Q: The target is an NlpC/P60 family protein from Solirubrobacterales: MRTTNGVRAKRYKGTTVDGRTAYFARVPLAAPAQVQNAVIAANKIVGKPYKWGGGHARVEDSGYDCSGTVSYALIGAQLLDAPLSSYEFDDAWKTGEAGTGQWMTVYGNDSHAFAIIAGLRLDTSAAYDKGGLKGPQWRPNNRKDADDFVATHPAGL

The starting design is a 77-residue minibinder: SITAEDVKEFLKELGIPPGHYEDLIIFVLALTTVEEAEKMEKEFLDNLKEYGMDTPENLKILEAGFAKKKADVEANQ

The predicted pose of the binder on its target:
């Protein structure tokens, strides 16, 4: 996936407020405000534990599942009103459009969801991320199996 | 040994929705010690309780599934 305008969310290692090691993303200041807000929101939950069902019954949760993580970033960006399941982005995301976006792409299928935001992967799965942490995390690369997912993006992004 | 399809059937039997399967299959397959498996069994139990899914039948399924996984990891140590 190409970065837009040569600007990327750059990953860096840091510590969460409760002392856990996590990878954060520097906010891409040349990006649209909604993209910046998605990165800011995701940074609040990276390093939290994976929790199936996490982020769905309550947006602020103690842990997050795959689609809860993606939804949290989109809700924080005001691109989504309520959490969606991994298979719902292609037909229940009212402001979503088919295909990859310039700045943001959500990848969903029946069993998983992740996102690429400003060139950086937001994913609870360490698939294709050797040595990567489990749970919500910024990761350096897209997945080799991205074609097994349905791509959607917010309109204009 | 325990396969991804074995884990998928275990999750289905517990009534866990498919949207969680990639993460949970990867997590279960990545277990290499009995201690890790016991910790994950506790995490599954806590999640089942939170969603009111800790029925007597599900507790039996959970115990049997993790007993099989614990035996598998022990045989490969």
């Amino acid at each position: 996936m190409r970065t837009t305008n040569g600007v990327r969310a750059k990953r860096y290692k840091g510590t969460t407020v409760d002392g856990r090691t996590a990878y954060f993303a520097r906010v891409p200041l040349a990006a649209p405000a909604q993209v910046q807000n998605a990165v800011i929101a995701a940074n609040k939950i990276v390093g939290k534990p994976y929790k199936w069902g996490g982020g769905h019954a309550r947006v602020e949760d103690s842990g997050y599942d795959c689609s809860g993580t993606v939804s949290y970033a989109l809700i924080g960006a005001q691109l989504l009103d309520a959490p969606l399941s991994s298979y719902e982005f292609d037909d229940a995301w009212k402001t979503g459009e088919a295909g990859t976006g310039q700045w943001m792409t959500v990848y969903g299928n029946d069993s998983h969801a992740f996102a690429i935001i400003a060139g950086l992967r937001l994913d609870t799965s360490a698939a294709y991320d050797k040595g990567g942490l489990k749970g919500p995390q910024w990761r350096p690369n897209n997945r080799k199996d991205a074609d097994d997912f349905v791509a959607t993006h917010p309109a204009g992004l | 040994s325990i396969t991804a399809e074995d884990v998928k059937e275990f999750l289905k039997e517990l009534g866990i929705p498919p949207g969680h399967y990639e993460d949970l299959i990867i997590f279960v397959l990545a277990l290499t010690t009995v201690e890790e498996a016991e910790k994950m069994e506790k995490e599954f139990l806590d999640n089942l309780k939170e969603y009111g899914m800790d029925t007597p039948e599900n507790l039996k399924i959970l115990e049997a599934g993790f007993a099989k996984k614990k035996a598998d990891v022990e045989a490969n140590q």

How does it sit?

A: On binder helix 2, E22 and D23 hydrogen-bond to a target patch including H112 and S125. Binder I16, H20, N47, L48, Y51 and M53 surround target W52. All structures and outcomes here are computed, and none is confirmed by experiment. Each design is compared with the best so far, called the reference.

Q: What does E22Y do?

A: Binder E22 forms a salt bridge with target R143, hydrogen-bonds to S125 and the S111 backbone, and rests against H112. The mutation is predicted to be harmful. No reliable pose emerges, possibly because the charge pair is lost.

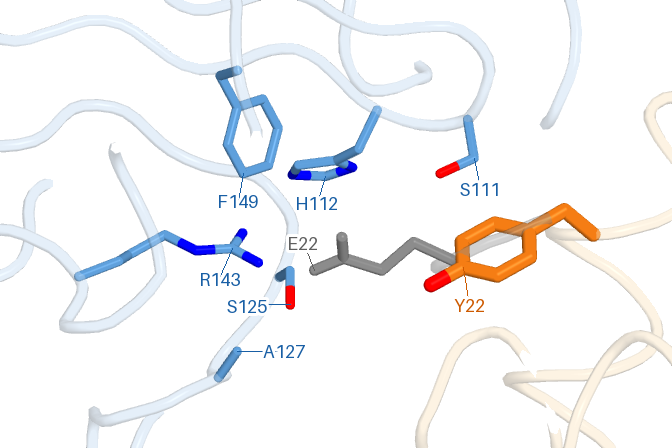
E22Y laid onto the earlier pose, with the old side chain gray, the new one orange, and target residues including H112 and R143 blue. Dashes in these pictures mark polar contacts in a single prediction; some don't hold up in repeat predictions, and the text doesn't count them.

Q: And E22V?

A: It replaces the same glutamate, and predicted binding is reduced. The placement is uncertain, but losses with both small and large neutral residues suggest that the carboxylate matters.

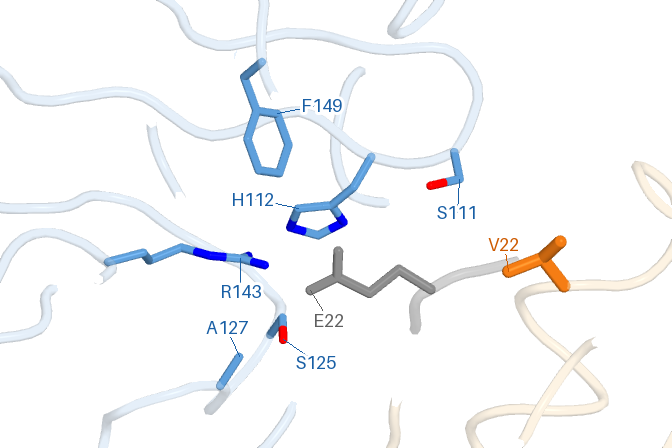
E22V laid onto the earlier pose, near target H112, S125 and R143.

Q: What about Y51K+L59K?

A: Binder Y51 touches target W52 and hydrogen-bonds to its backbone, while L59, on helix 4, makes no lasting contact. The pair is predicted to be harmless, but the reference stays. Lysine at binder position 51 keeps both interactions, which may explain the tolerance.

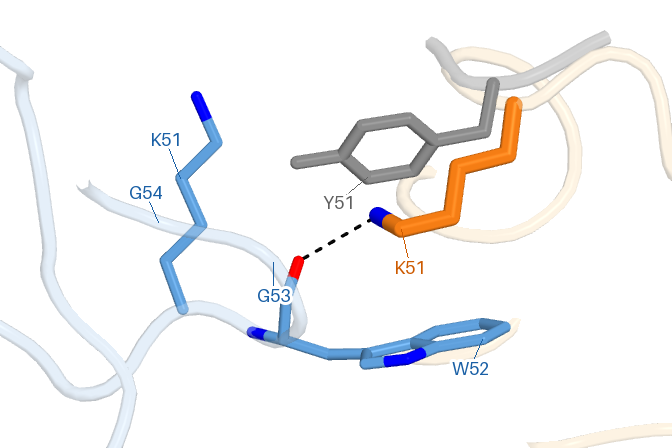
Y51K beside target K51, W52 and G53.

Q: How does N47R+E50N fare?

A: On helix 3, N47 lies against target W52, and E50 forms salt bridges with target K51 and R58. The calculation disfavors this design and leaves its pose unsettled. A more positive helix may suit those basic residues poorly, though neither mutation can be singled out.

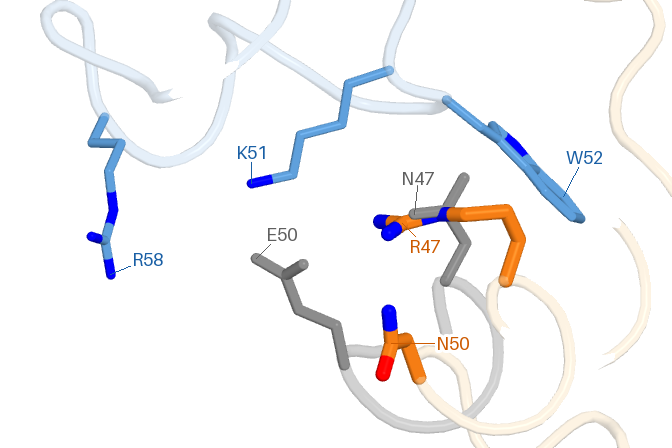
N47R+E50N near target K51, W52 and R58.

Q: What happens with I26E?

A: I26, on helix 2, only grazes target S125. The modelled interface improves, and this design becomes the reference. Glutamate settles against target S125 and hydrogen-bonds to it and the A126 backbone, probably satisfying polar groups that isoleucine cannot.

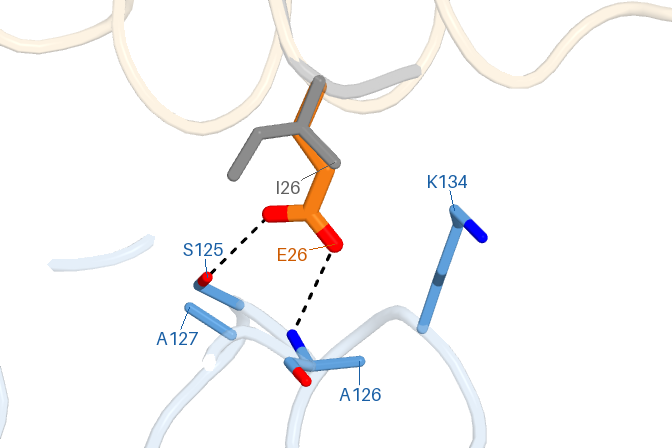
I26E beside target S125 and A126.

Q: And Y21I?

A: Binder Y21 makes only glancing contact with target S111. Predicted binding is greatly reduced, with no dependable pose. That faint contact does not explain the loss.

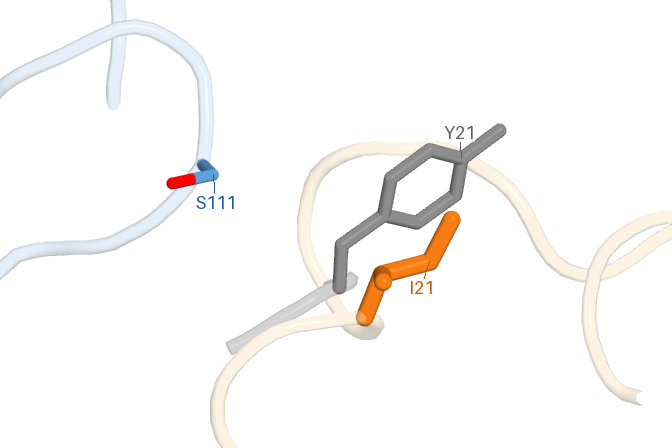
Y21I beside target S111.

Q: What does E26P do?

A: It replaces the glutamate bonded to target S125 and A126, and is predicted to be very harmful. The pose is unresolved. Proline lacks the carboxylate and may also distort helix 2.

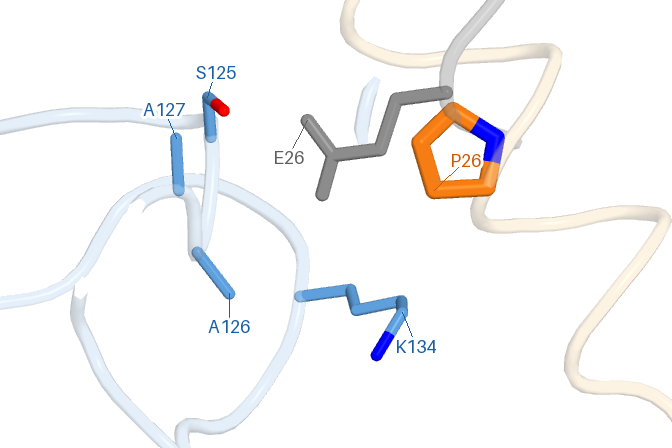
E26P near target S125 and A126.

Q: What about L24Y?

A: Binder L24 rests against target Y50. The modelled interface deteriorates. Tyrosine reaches both target Y50 and W52, but binder H20 loses a hydrogen bond to target D65, and binder Y51 stops packing against target G53. The larger ring may crowd its neighbours.

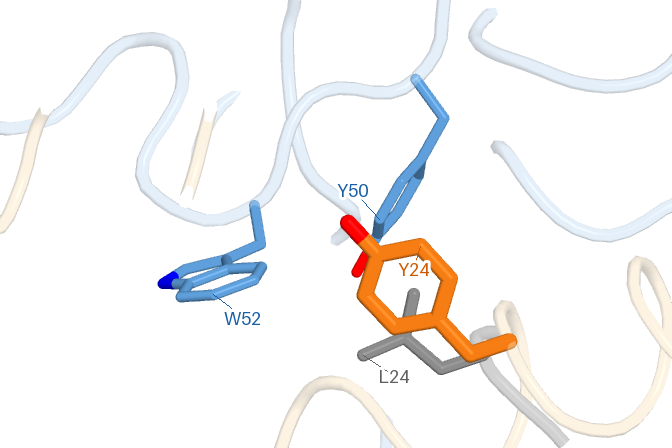
L24Y beside target Y50 and W52.

Q: And E50H?

A: Binder E50 pairs with target K51 and R58. Histidine is strongly disfavored by the calculation. No trustworthy pose results, plausibly because a mostly neutral ring cannot replace those salt bridges.

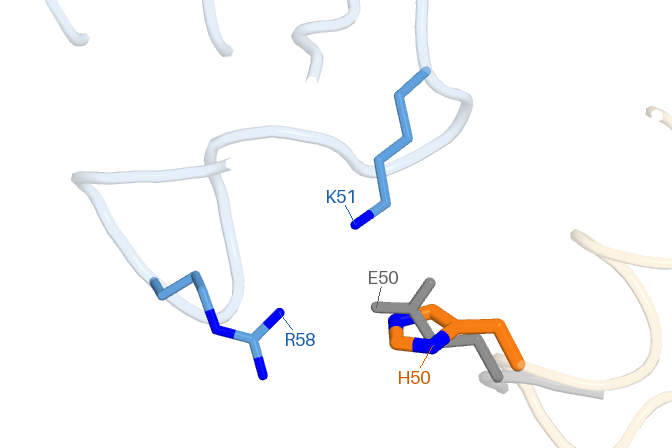
E50H near target K51 and R58.

Q: How does L24I fare?

A: This changes the leucine lying against target Y50. Predicted binding is essentially unchanged, so the reference stays. Isoleucine touches target W52 instead, as does binder F44, perhaps an even trade of hydrophobic contacts.

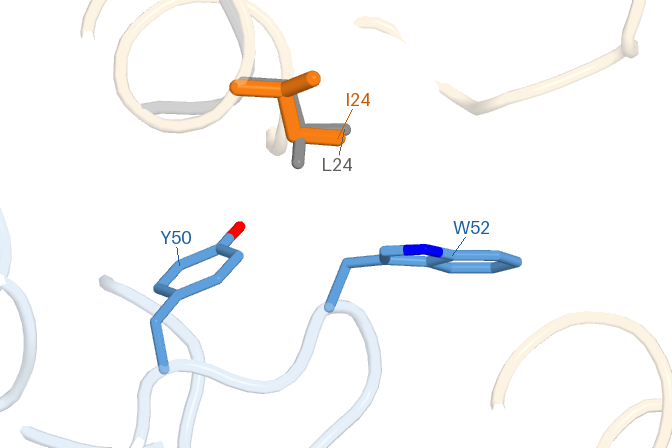
L24I beside target Y50 and W52.

Q: What happens with E26Q?

A: The acid bonded to target S125 and A126 becomes an amide, and predicted binding is sharply reduced. The binder cannot be placed reliably. Since glutamine is nearly the same size, the charge or the paired acceptor oxygens probably matter.

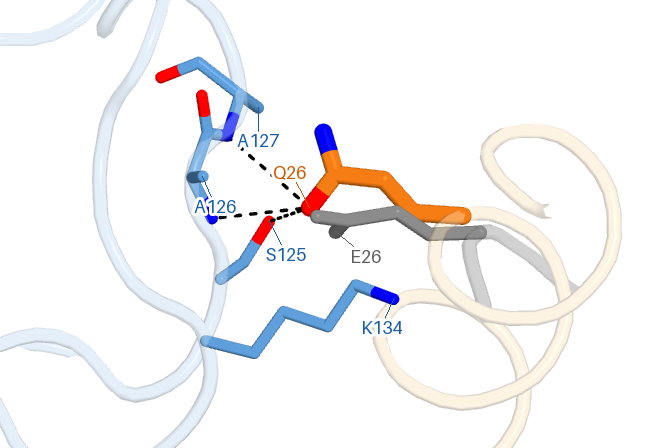
E26Q near target S125 and A126.

Q: And E26Y?

A: The same glutamate gives way to a ring, and the modelled interface deteriorates. Tyrosine lies against target A126 and A127, but this packing apparently cannot repay the lost hydrogen bonds.

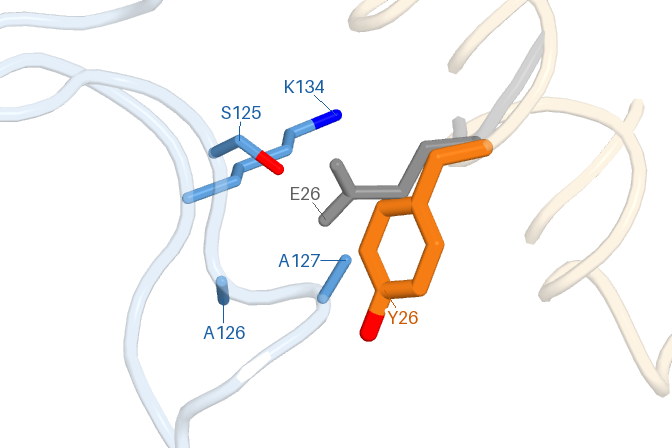
E26Y beside target S125, A126 and A127.

Q: What about G19S+Y51H?

A: Binder G19 skims target C66, S86 and D110 through H112. Binder Y51 touches target W52 and G53, bonding to both backbones. The calculation favors the pair, making it the reference. Binder S19 meets target Y87 and shares a backbone hydrogen bond with target D110, H51 keeps the W52 interactions, and binder E22 regains its backbone bond to target S111. Helix 2 may be better seated, but neither mutation alone can take the credit.

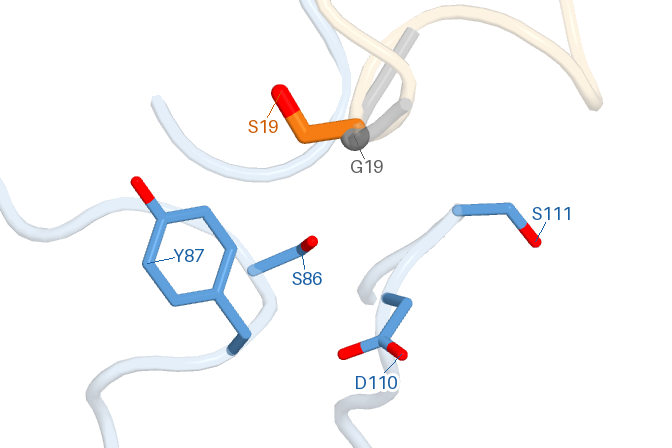
G19S near target S86, Y87, D110 and S111.

Q: What does M53P do?

A: M53, in a binder loop, leans on target W52. The modelled interface deteriorates badly. Proline makes no stable contact, binder P17 leaves W52, and S19 leaves target Y87, although binder F44 reaches W52. Lost packing and a stiffer loop may both contribute.

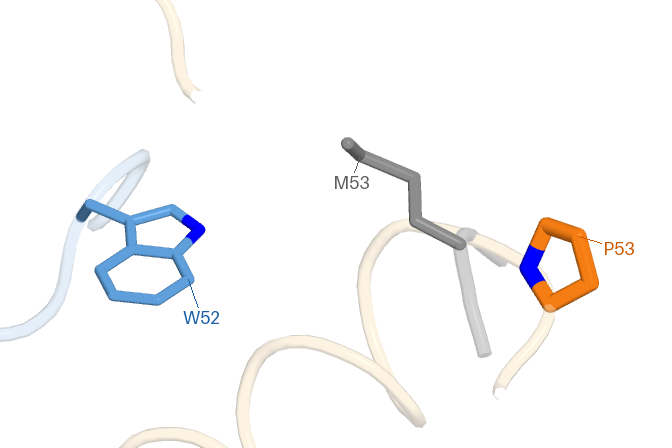
M53P beside target W52.

Q: And E26A+M53K?

A: Binder E26 holds target S125 and A126, while M53 covers target W52. Together the mutations are predicted to be very harmful. Neither new residue keeps a steady contact. Binder H51 loses its W52 hydrogen bond and S19 its Y87 contact, though H20 gains a bond to target Y50. Either mutation, or both, could be responsible.

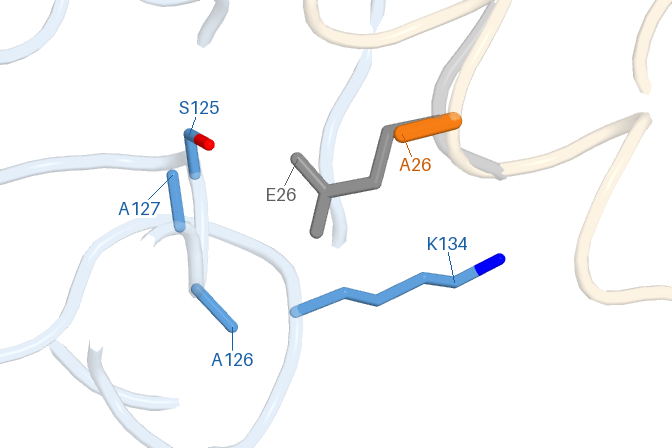
E26A near target S125 and A126.

Q: How does E26S fare?

A: It shortens the side chain bonded to target S125 and A126. Predicted binding is greatly reduced. Serine only brushes S125, and binder S19 loses target Y87. The hydroxyl probably lacks the reach and charge to substitute.

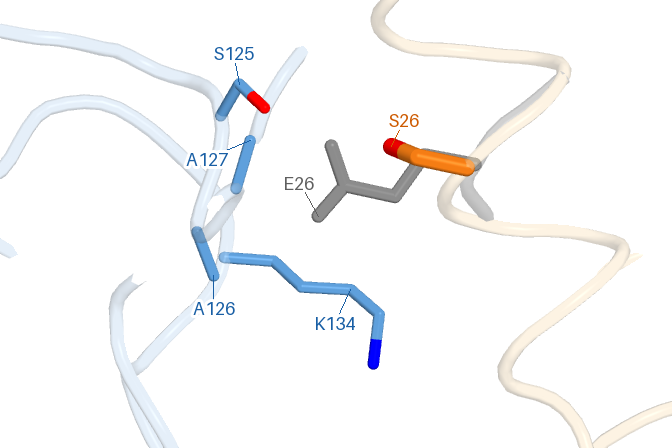
E26S near target S125 and A126.

Q: What happens with H20N?

A: Binder H20 touches target W52 and D65, hydrogen-bonding to the latter. The modelled interface improves greatly, giving a new reference. Asparagine stays against W52 and hydrogen-bonds to target Y50. The compact amide may fit better here, even though binder S19 loses target Y87 and binder E50 now sits near the similarly charged target D61.

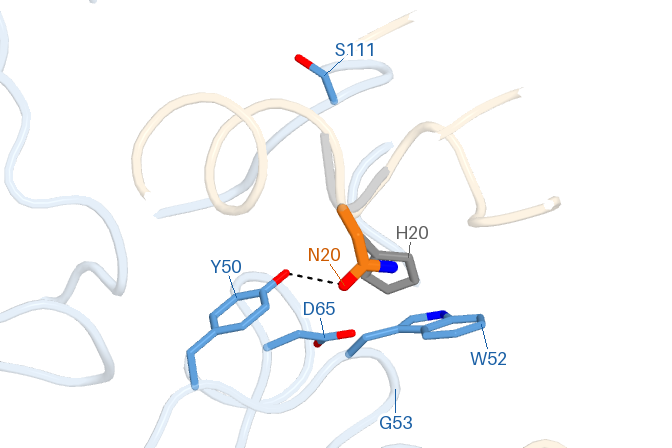
H20N among target Y50, W52 and D65.

Q: And S19N+N20K?

A: Binder S19 shares a backbone bond with target D110, while N20 engages target Y50 and W52. The calculation strongly disfavors this design, and no convincing pose emerges. Larger side chains may not fit, but their effects cannot be separated.

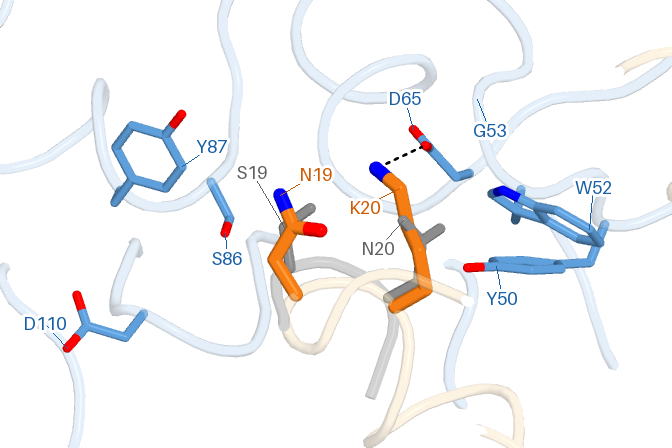
S19N+N20K near target Y50, W52, Y87 and D110.

Q: Which design is best overall?

A: The one carrying G19S+H20N+I26E+Y51H: SITAEDVKEFLKELGIPPSNYEDLIEFVLALTTVEEAEKMEKEFLDNLKEHGMDTPENLKILEAGFAKKKADVEANQ

Its interface is confidently modelled, and predicted binding is much improved over the start.

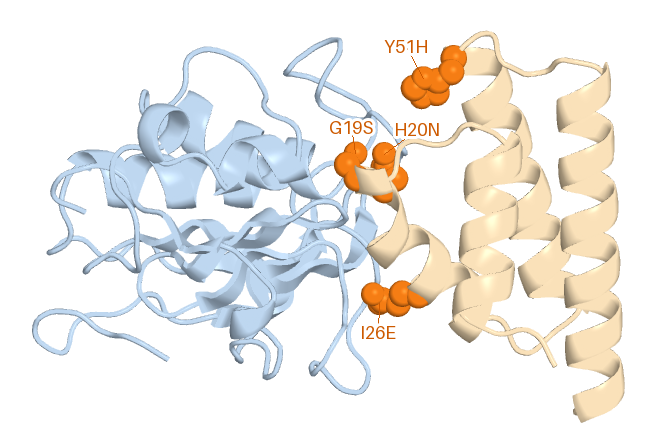
The final complex, with the target pale blue, the binder pale orange and the changed side chains as orange spheres.

Q: What does this target want from a binder?

A: The predictions favor acidic side chains on helix 2: E22 facing target R143, and E26 bonding to target S125 and the A126 backbone. Every alternative tried at either position does worse. Between them, binder D23 bonds to target H112, T124 and S125, though no mutation tests it. On helix 3, glutamate is favored at position 50, beside target K51.

Around target W52, the predictions favor a small amide at binder position 20 that also reaches target Y50, and methionine packing from position 53. Binder S19 and H51 are favored as a pair, and position 24 accepts leucine or isoleucine. The changes to avoid are neutralizing those glutamates, putting tyrosine at 24 or proline at 26 or 53, and replacing Y21 with isoleucine, however little it touches the target.